# Antibody Fv design against a DUF4327 family protein

The target is a DUF4327 family protein from Aphanizomenonaceae.

Target sequence: MTQQVIHPMVKLQRKVQSLIESNIIKPTDSIWKIALLYGDDWQHWKRELQDFGFSMQDPIGELLAVEAWDEE

Starting Fv, numbered sequentially along each chain: VH: EVQLVESGGGLVQPGGSLRLSCAASGFSVVPLSYHWVRQAPGKGLEWVAEFRPNMQLTYYADSVKGRFTISADTSKNTAYLQMNSLRAEDTAVYYCARFGREKRKRGRLSEKNYWGQGTLVTVSS VL: DIQMTQSPSSLSASVGDRVTITCRASQSFRFGMAWYQQKPGKAPKLLIYSTENLDSGVPSRFSGSRSGTDFTLTISSLQPEDFATYYCQQLYFFLYTFGQGTKVEIK

Folding the sequences together gives this model.
Amino acid sequence: MTQQVIHPMVKLQRKVQSLIESNIIKPTDSIWKIALLYGDDWQHWKRELQDFGFSMQDPIGELLAVEAWDEE
Amino acid sequence: EVQLVESGGGLVQPGGSLRLSCAASGFSVVPLSYHWVRQAPGKGLEWVAEFRPNMQLTYYADSVKGRFTISADTSKNTAYLQMNSLRAEDTAVYYCARFGREKRKRGRLSEKNYWGQGTLVTVSS
Amino acid sequence: DIQMTQSPSSLSASVGDRVTITCRASQSFRFGMAWYQQKPGKAPKLLIYSTENLDSGVPSRFSGSRSGTDFTLTISSLQPEDFATYYCQQLYFFLYTFGQGTKVEIK
């Protein structure tokens, strides 16, 4: 069965945006703060973010600014 | 090549409404954010609104919240700015812009930045 | 919120001069800065993105740099076509605020 799949980083961005809308985090906060979302999954997402060139100290706003994600 | 063309500007009375359009052509790739930026005569640039198609999010400058609505029809590659309850201070050239940031694994940041030539909105009695 | 203070508001210089324009952020942050050139009656044109990267087709006499909260646009040897107003812009916090502009006049 073939499905159109939303890129995992877009799903991450959506979850992060919902935390901002709930005033739990701010765009000026470090990416470290999104560990709140992920518990056991955080090491995976940390690695993905690092593979895309993010530092964990980068502002969350830099993550949210990305419009397209290219695996290659 | 990529072009953005604004339309819908004109003269309108205070309290009136106007709808701006921004048609994009020459695009063959993923939708970018739509932005409206305005410039009052003799003044600097003021960002007005953003629509992000990928996330279906809108953002507005405080000066226009509750009065302006940004939207887009991605099938027509066109953005809109609905402007209601217009005031004299809304008089400006309104630019449509499209910004996009692409991230690639182990690659460099790529930024795209396109502007239209603007459409004049005059709010006057 | 982060305020952007652009200086000077205007300057006059001769062809060949080195020109420096500064945008100061009110807080330390890791975001980059965009720089735009605008000539009368025209849309803004991107010069620099992410603090120091020249946009395609921008002459190499333009450069961008950062020191702490100060972001700088430099024109190493001013040319007659560089008469324009220059704006900085923060793009990456949903705070798409422009600096107030610097008008560069050729003597």

All structures and binding effects here are computed predictions, not experimental measurements.

## 1. VH R106K and VL F94P

VH R106K with VL F94P left predicted affinity about level with the starting design, which remained the baseline. In CDR-H3, R106 had hydrogen-bonded to target D51, backbone to backbone, while F94 in CDR-L3 had rested on target P27 and L64. The variant's pose was too uncertain to show what became of either contact.

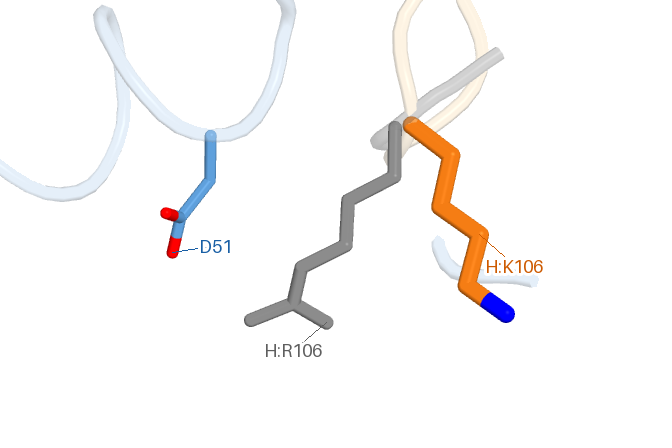
VH R106K near target D51, with the old side chain gray, the new one orange and the target blue. Here and below, any dashes link polar atoms that lie close in one sampled model; a bond that most other predictions lack is treated as absent in the text.

## 2. VL R30H and F93I

The pair VL R30H and F93I made no appreciable difference in silico and was not kept. In CDR-L1, histidine lost R30's salt bridge to target D58 and its packing on P59. In CDR-L3, isoleucine met target L64, whereas F93 had covered P27, T28 and G61. VH N54 also gained contact with target V10, so new packing may have offset the losses.

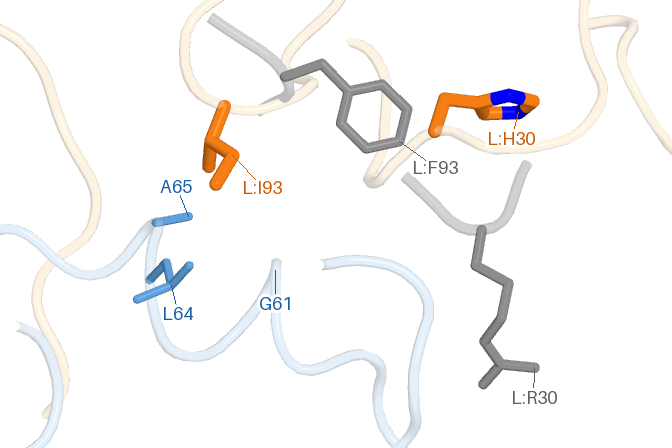
VL R30H and F93I with target G61, L64 and A65, the old binder overlaid on the new pose.

## 3. VH Y59F and VL F93G

Combining VH Y59F with VL F93G was expected neither to help nor to hurt, so the baseline stood. Removing the hydroxyl from Y59 in CDR-H2 cost a hydrogen bond to target Q17, and glycine only grazed the patch F93 had covered. Neighboring residues may have compensated: the VL G32 backbone bonded to target E62, and VL L91 reached target A65.

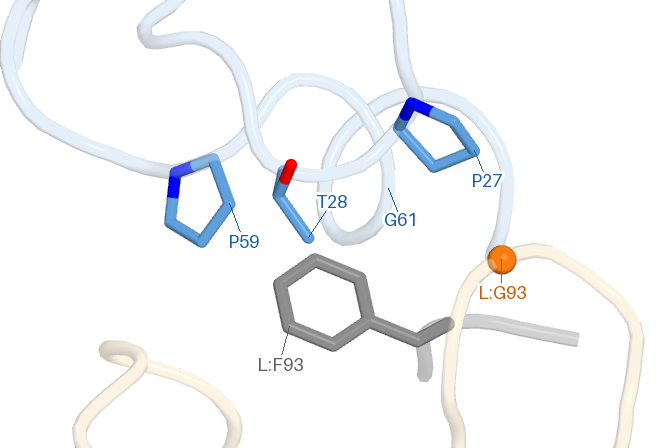
VL F93G beside target P27, T28, P59 and G61.

## 4. VL F31Y and F93Y

With VL F31Y and F93Y, predicted affinity held steady, and neither was adopted. F31 in CDR-L1 had lain against target P59, G61 and E62, near the patch under F93. Both replacements added a hydroxyl to the ring, but no reliable pose emerged to show where these groups went.

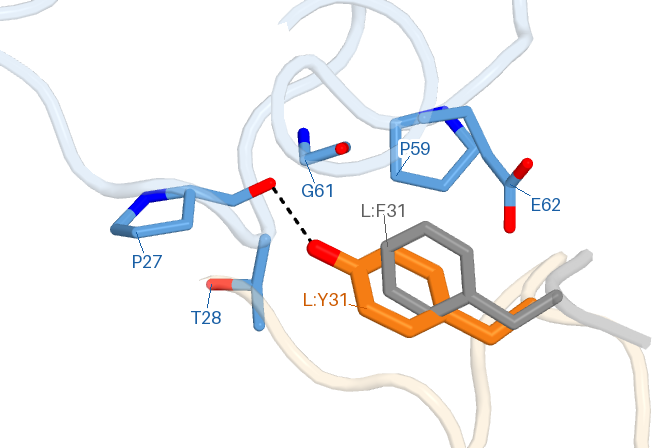
VL F31Y beside target P27, T28, P59, G61 and E62.

## 5. VH K103R

VH K103R outperformed the baseline in silico and took its place. This CDR-H3 lysine had packed against target F54, V66 and W69, with its backbone paired to the strand at A68 and D70. Arginine preserved all of that, added packing on F52 and hydrogen-bonded to the backbone of F52 and G53. Its longer reach and flat guanidinium group probably suited an aromatic site edged by backbone carbonyls.

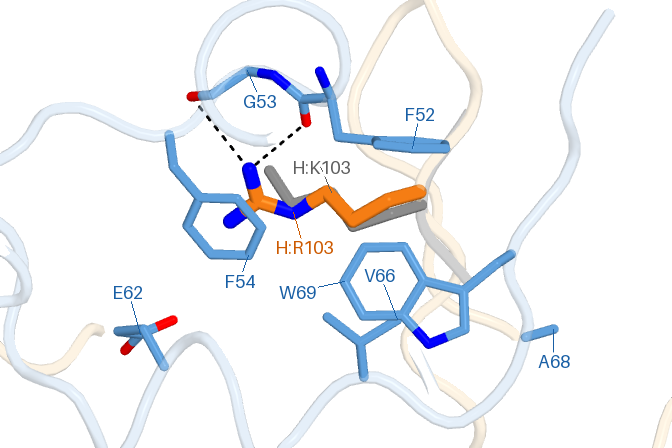
VH K103R among target F52, G53, F54, E62, V66, A68 and W69.

## 6. VH Y59F and R103H

Predicted affinity decreased with VH Y59F and R103H, and both were dropped. Y59 had only brushed target Q17 in this baseline, whereas R103 had been extensively engaged. The shorter, mostly neutral histidine was thus the likelier cause, especially as Y59F had been tolerated in variant 3. However, the pose was uncertain and neither replacement was tested alone.

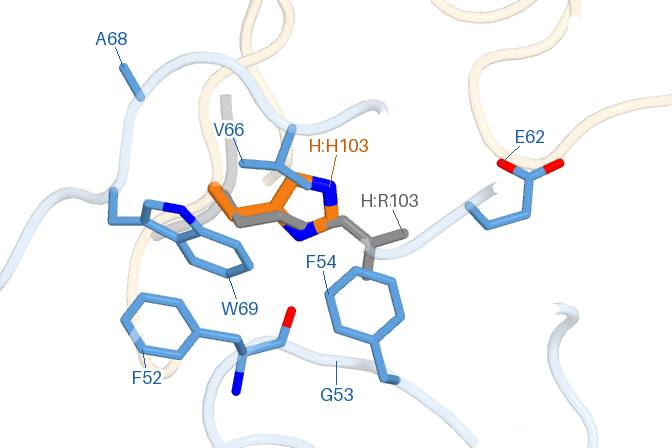
VH R103H among target F52, G53, F54, E62, V66, A68 and W69.

## 7. VL R30D

VL R30D performed on a par with the baseline in silico and was set aside. Arginine had hydrogen-bonded to target S30 and the Q57 backbone and packed on P59, while aspartate merely skimmed P59 and E62. That even a charge reversal was tolerated suggested these contacts contributed little.

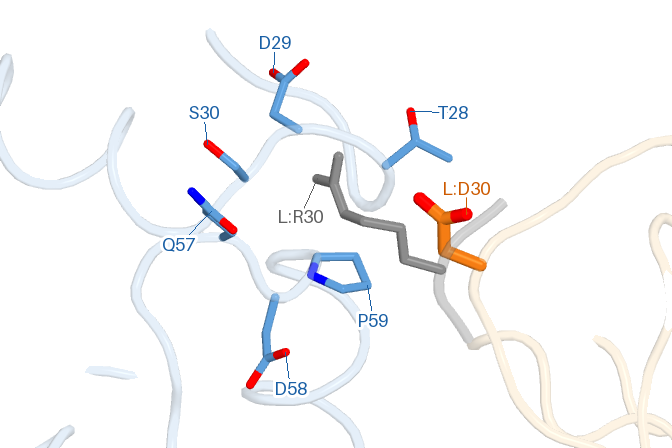
VL R30D near target T28, D29, S30, Q57, D58 and P59.

## 8. VH P31S and VL F93Y

Together, VH P31S and VL F93Y had no clear effect on predicted affinity, and the baseline stayed. In CDR-H1, serine hydrogen-bonded to the backbone of target E67, which proline had scarcely reached. Tyrosine retained F93's contact with target L64, added I20 and P27, and hydrogen-bonded to Q17. The contacts did not explain why these additions brought no benefit.

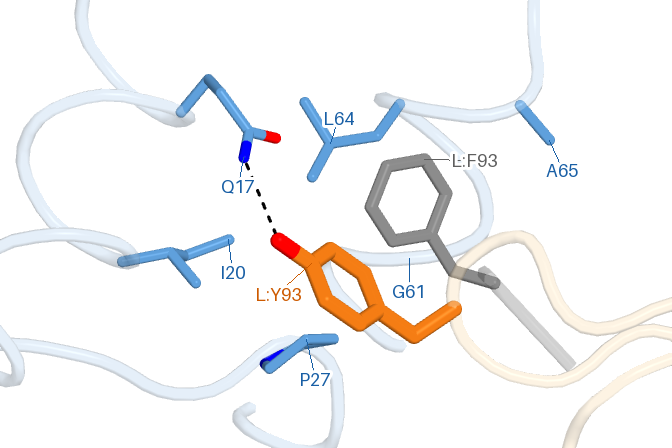
VL F93Y with target Q17, I20, P27, G61, L64 and A65.

## 9. VH K105R

VH K105R increased predicted affinity and was carried into the baseline. In CDR-H3, lysine had formed salt bridges with target E48 and E71, packed on D51 and F52, and paired with the D70 backbone. Arginine kept these interactions and also formed a salt bridge with D51, though it no longer packed on E71. Guanidinium spreads its charge over several hydrogen-bond donors, which likely served this acidic cluster better.

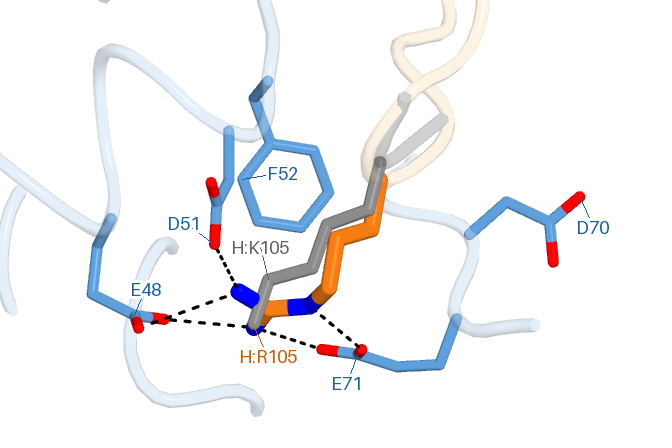
VH K105R among target E48, D51, F52, D70 and E71.

## 10. VH N54L and F99R

The variant carrying VH N54L and F99R underperformed by a wide margin in silico and was discarded. N54 in CDR-H2 had packed on target V10 and bonded to R14 through its backbone, but leucine only grazed L64. F99 in CDR-H3 had lightly touched target E67, and arginine found no stable partner. VH S33 also lost its hydrogen bonds to E67. The pose appeared to have shifted, though neither replacement could be singled out as the cause.

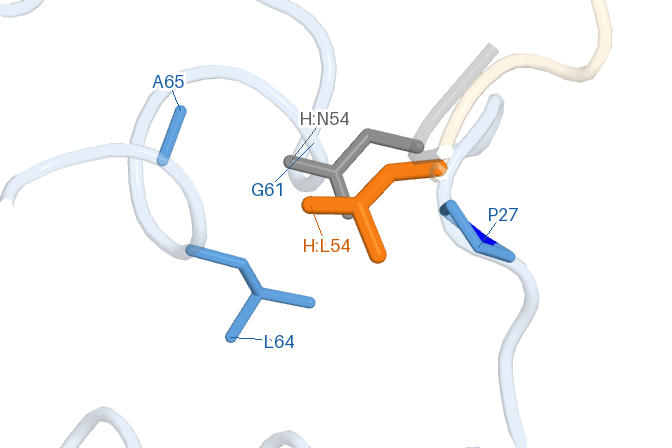
VH N54L with target P27, G61, L64 and A65, the old binder overlaid on the new pose.

## 11. VL F94D

For VL F94D, predicted affinity was essentially unchanged, as was the baseline. Phenylalanine had made only glancing contact with target Q17 here, and aspartate made no lasting contact, so there was probably little to lose. The loss of a hydrogen bond from VH R52 to the target V66 backbone was also tolerated.

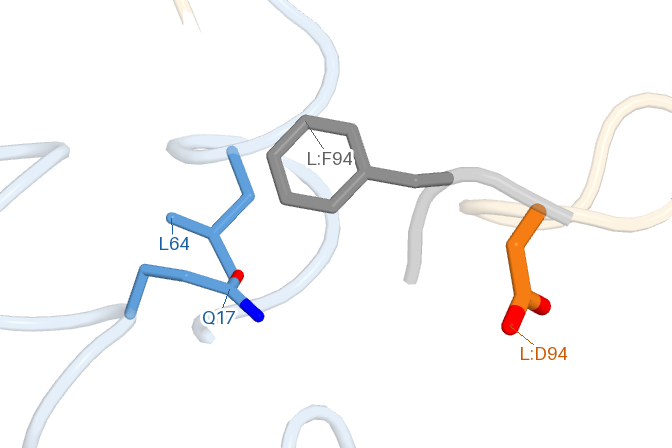
VL F94D near target Q17 and L64.

## 12. VH N54I and G100Y

VH N54I plus G100Y was expected to help binding, and the pair entered the baseline. Isoleucine sat more loosely against target V10 and R14 than asparagine had. In CDR-H3, tyrosine packed on target E67 and A68, where glycine had offered almost no surface. Salt bridges also appeared from VH R103 to target E62 and from VL R30 to target D58. The new ring was a plausible source of the gain, but its effect was not isolated.

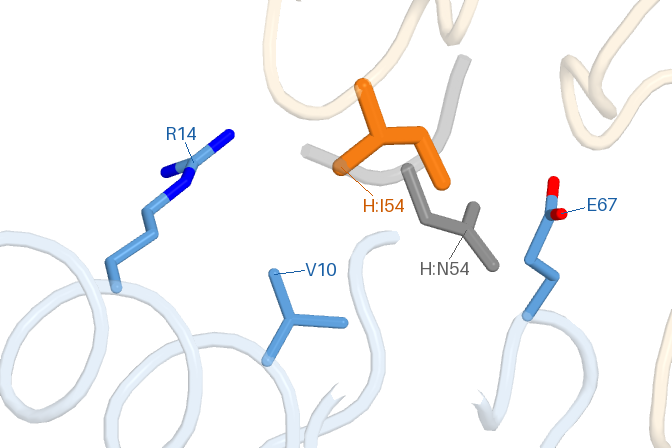
VH N54I beside target V10, R14 and E67.

## 13. VH P31T and L32A

The CDR-H1 replacements VH P31T and L32A raised predicted affinity, and both were retained. Threonine hydrogen-bonded to the backbone of target E67, where proline had made no consistent contact, and alanine gave up most of leucine's packing on E67. VH R101 switched its salt bridge from target E62 to E67, while VH Y100 moved off E67. Serine at position 31 had made a similar bond without benefit in variant 8, so the rearrangement around E67 may have mattered more than that bond.

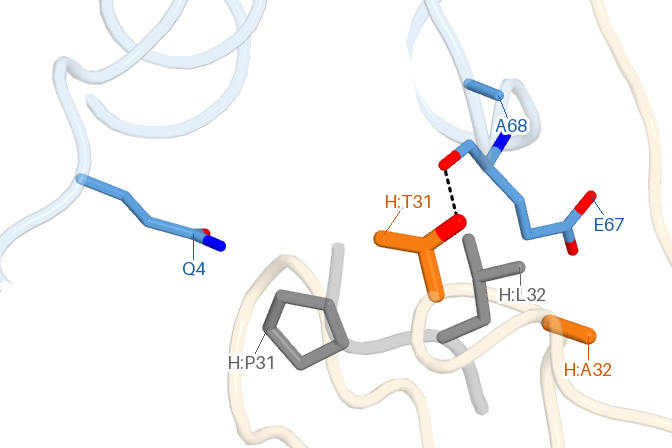
VH P31T and L32A near target Q4, E67 and A68.

## 14. VL F29I

VL F29I was expected to hurt binding and was not kept. The CDR-L1 phenylalanine had rested on target T28, a contact the smaller, branched isoleucine did not maintain. Farther away, VH T31 lost its bond to target E67, and VH R101 turned back toward E62. The ring may therefore have helped position the whole Fv.

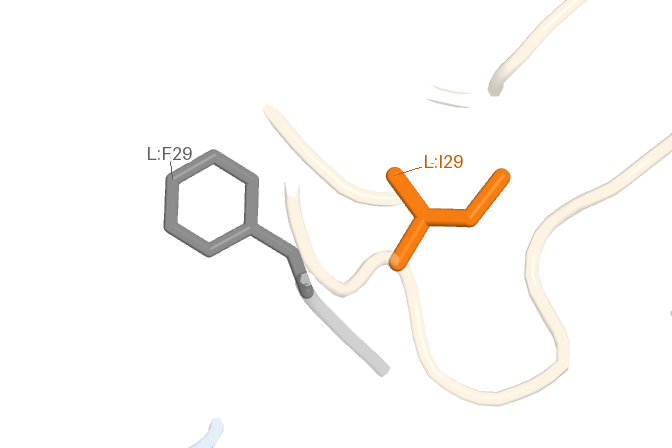
VL F29I, with the old binder overlaid on the new pose and no target residue close enough to draw.

## 15. VH M55L

VH M55L roughly matched the baseline in silico, and methionine stayed. In CDR-H2 it had stretched along the target helix at Q13, R14 and Q17, while the shorter leucine packed only on Q13. The extra coverage apparently counted for little, or was offset by VH R105 packing on target E71.

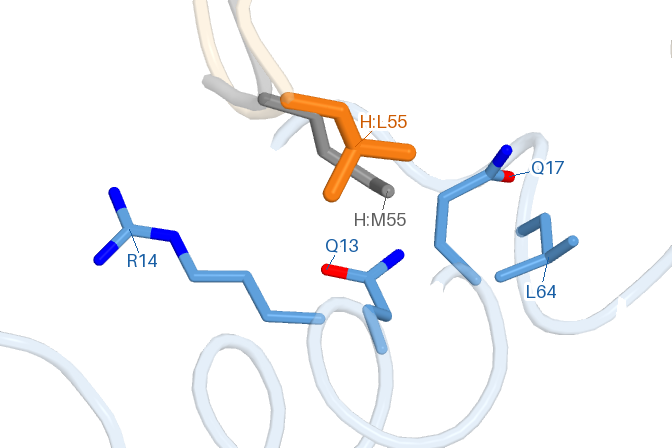
VH M55L beside target Q13, R14, Q17 and L64.

## 16. VH I54P

VH I54P lowered predicted affinity, leaving the baseline in place. In this baseline, isoleucine had packed on target V10 and E67 and bonded to R14 through its backbone. Proline held none of these contacts, and VH M55 came away from target Q13. Proline restricts the backbone and lacks an amide hydrogen, so it may have distorted CDR-H2.

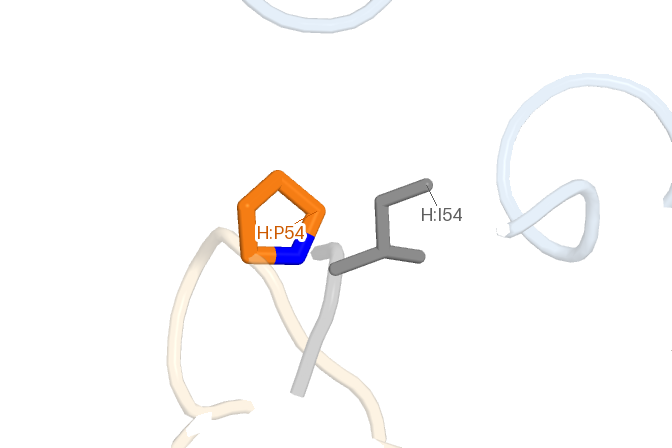
VH I54P, with the old binder overlaid on the new pose and no target residue close enough to draw.

## Best design and what the predictions favor

Variant 13 was the best overall and far outperformed the starting design in silico, with a confidently modelled interface. It carried VH P31T, L32A, N54I, G100Y, K103R and K105R, with VL unchanged.

Final sequences: VH: EVQLVESGGGLVQPGGSLRLSCAASGFSVVTASYHWVRQAPGKGLEWVAEFRPIMQLTYYADSVKGRFTISADTSKNTAYLQMNSLRAEDTAVYYCARFYRERRRRGRLSEKNYWGQGTLVTVSS VL: DIQMTQSPSSLSASVGDRVTITCRASQSFRFGMAWYQQKPGKAPKLLIYSTENLDSGVPSRFSGSRSGTDFTLTISSLQPEDFATYYCQQLYFFLYTFGQGTKVEIK

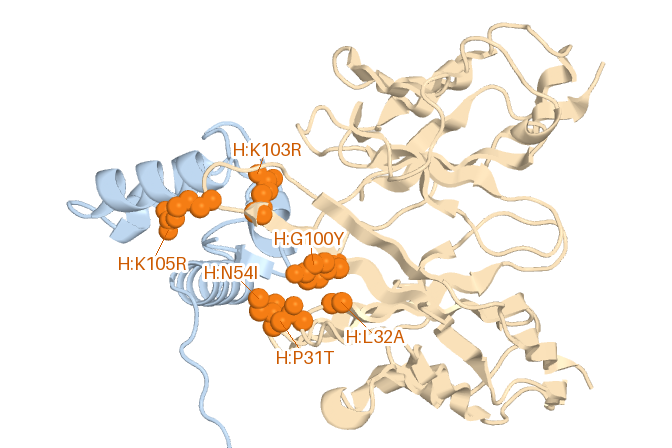
The final complex, with the target pale blue, the binder pale orange and the side chains that differ from the start as orange spheres.

The predictions favor a CDR-H3 that pairs its backbone with the target strand at A68 to D70 and presents arginine at VH 103 and 105. R103 lay against target F52, F54, V66 and W69 while bonding to the nearby backbone, and R105 engaged the acidic E48, D51 and E71. Each outperformed lysine as a single replacement.

Target E67 was the other focus, with hydrogen bonds from VH T31 and S33 and salt bridges from VH R52 and R101. Small residues at VH 31 and 32 were favored as a pair, as were isoleucine at VH 54 and tyrosine at VH 100. In VL, the aromatic F29 against target T28 appeared worth keeping, whereas positions 30, 93 and 94 tolerated varied chemistry, as VH 55 tolerated leucine.

The predictions argue against proline at VH 54, isoleucine at VL 29, VH R103H combined with Y59F and, most strongly, VH N54L combined with F99R.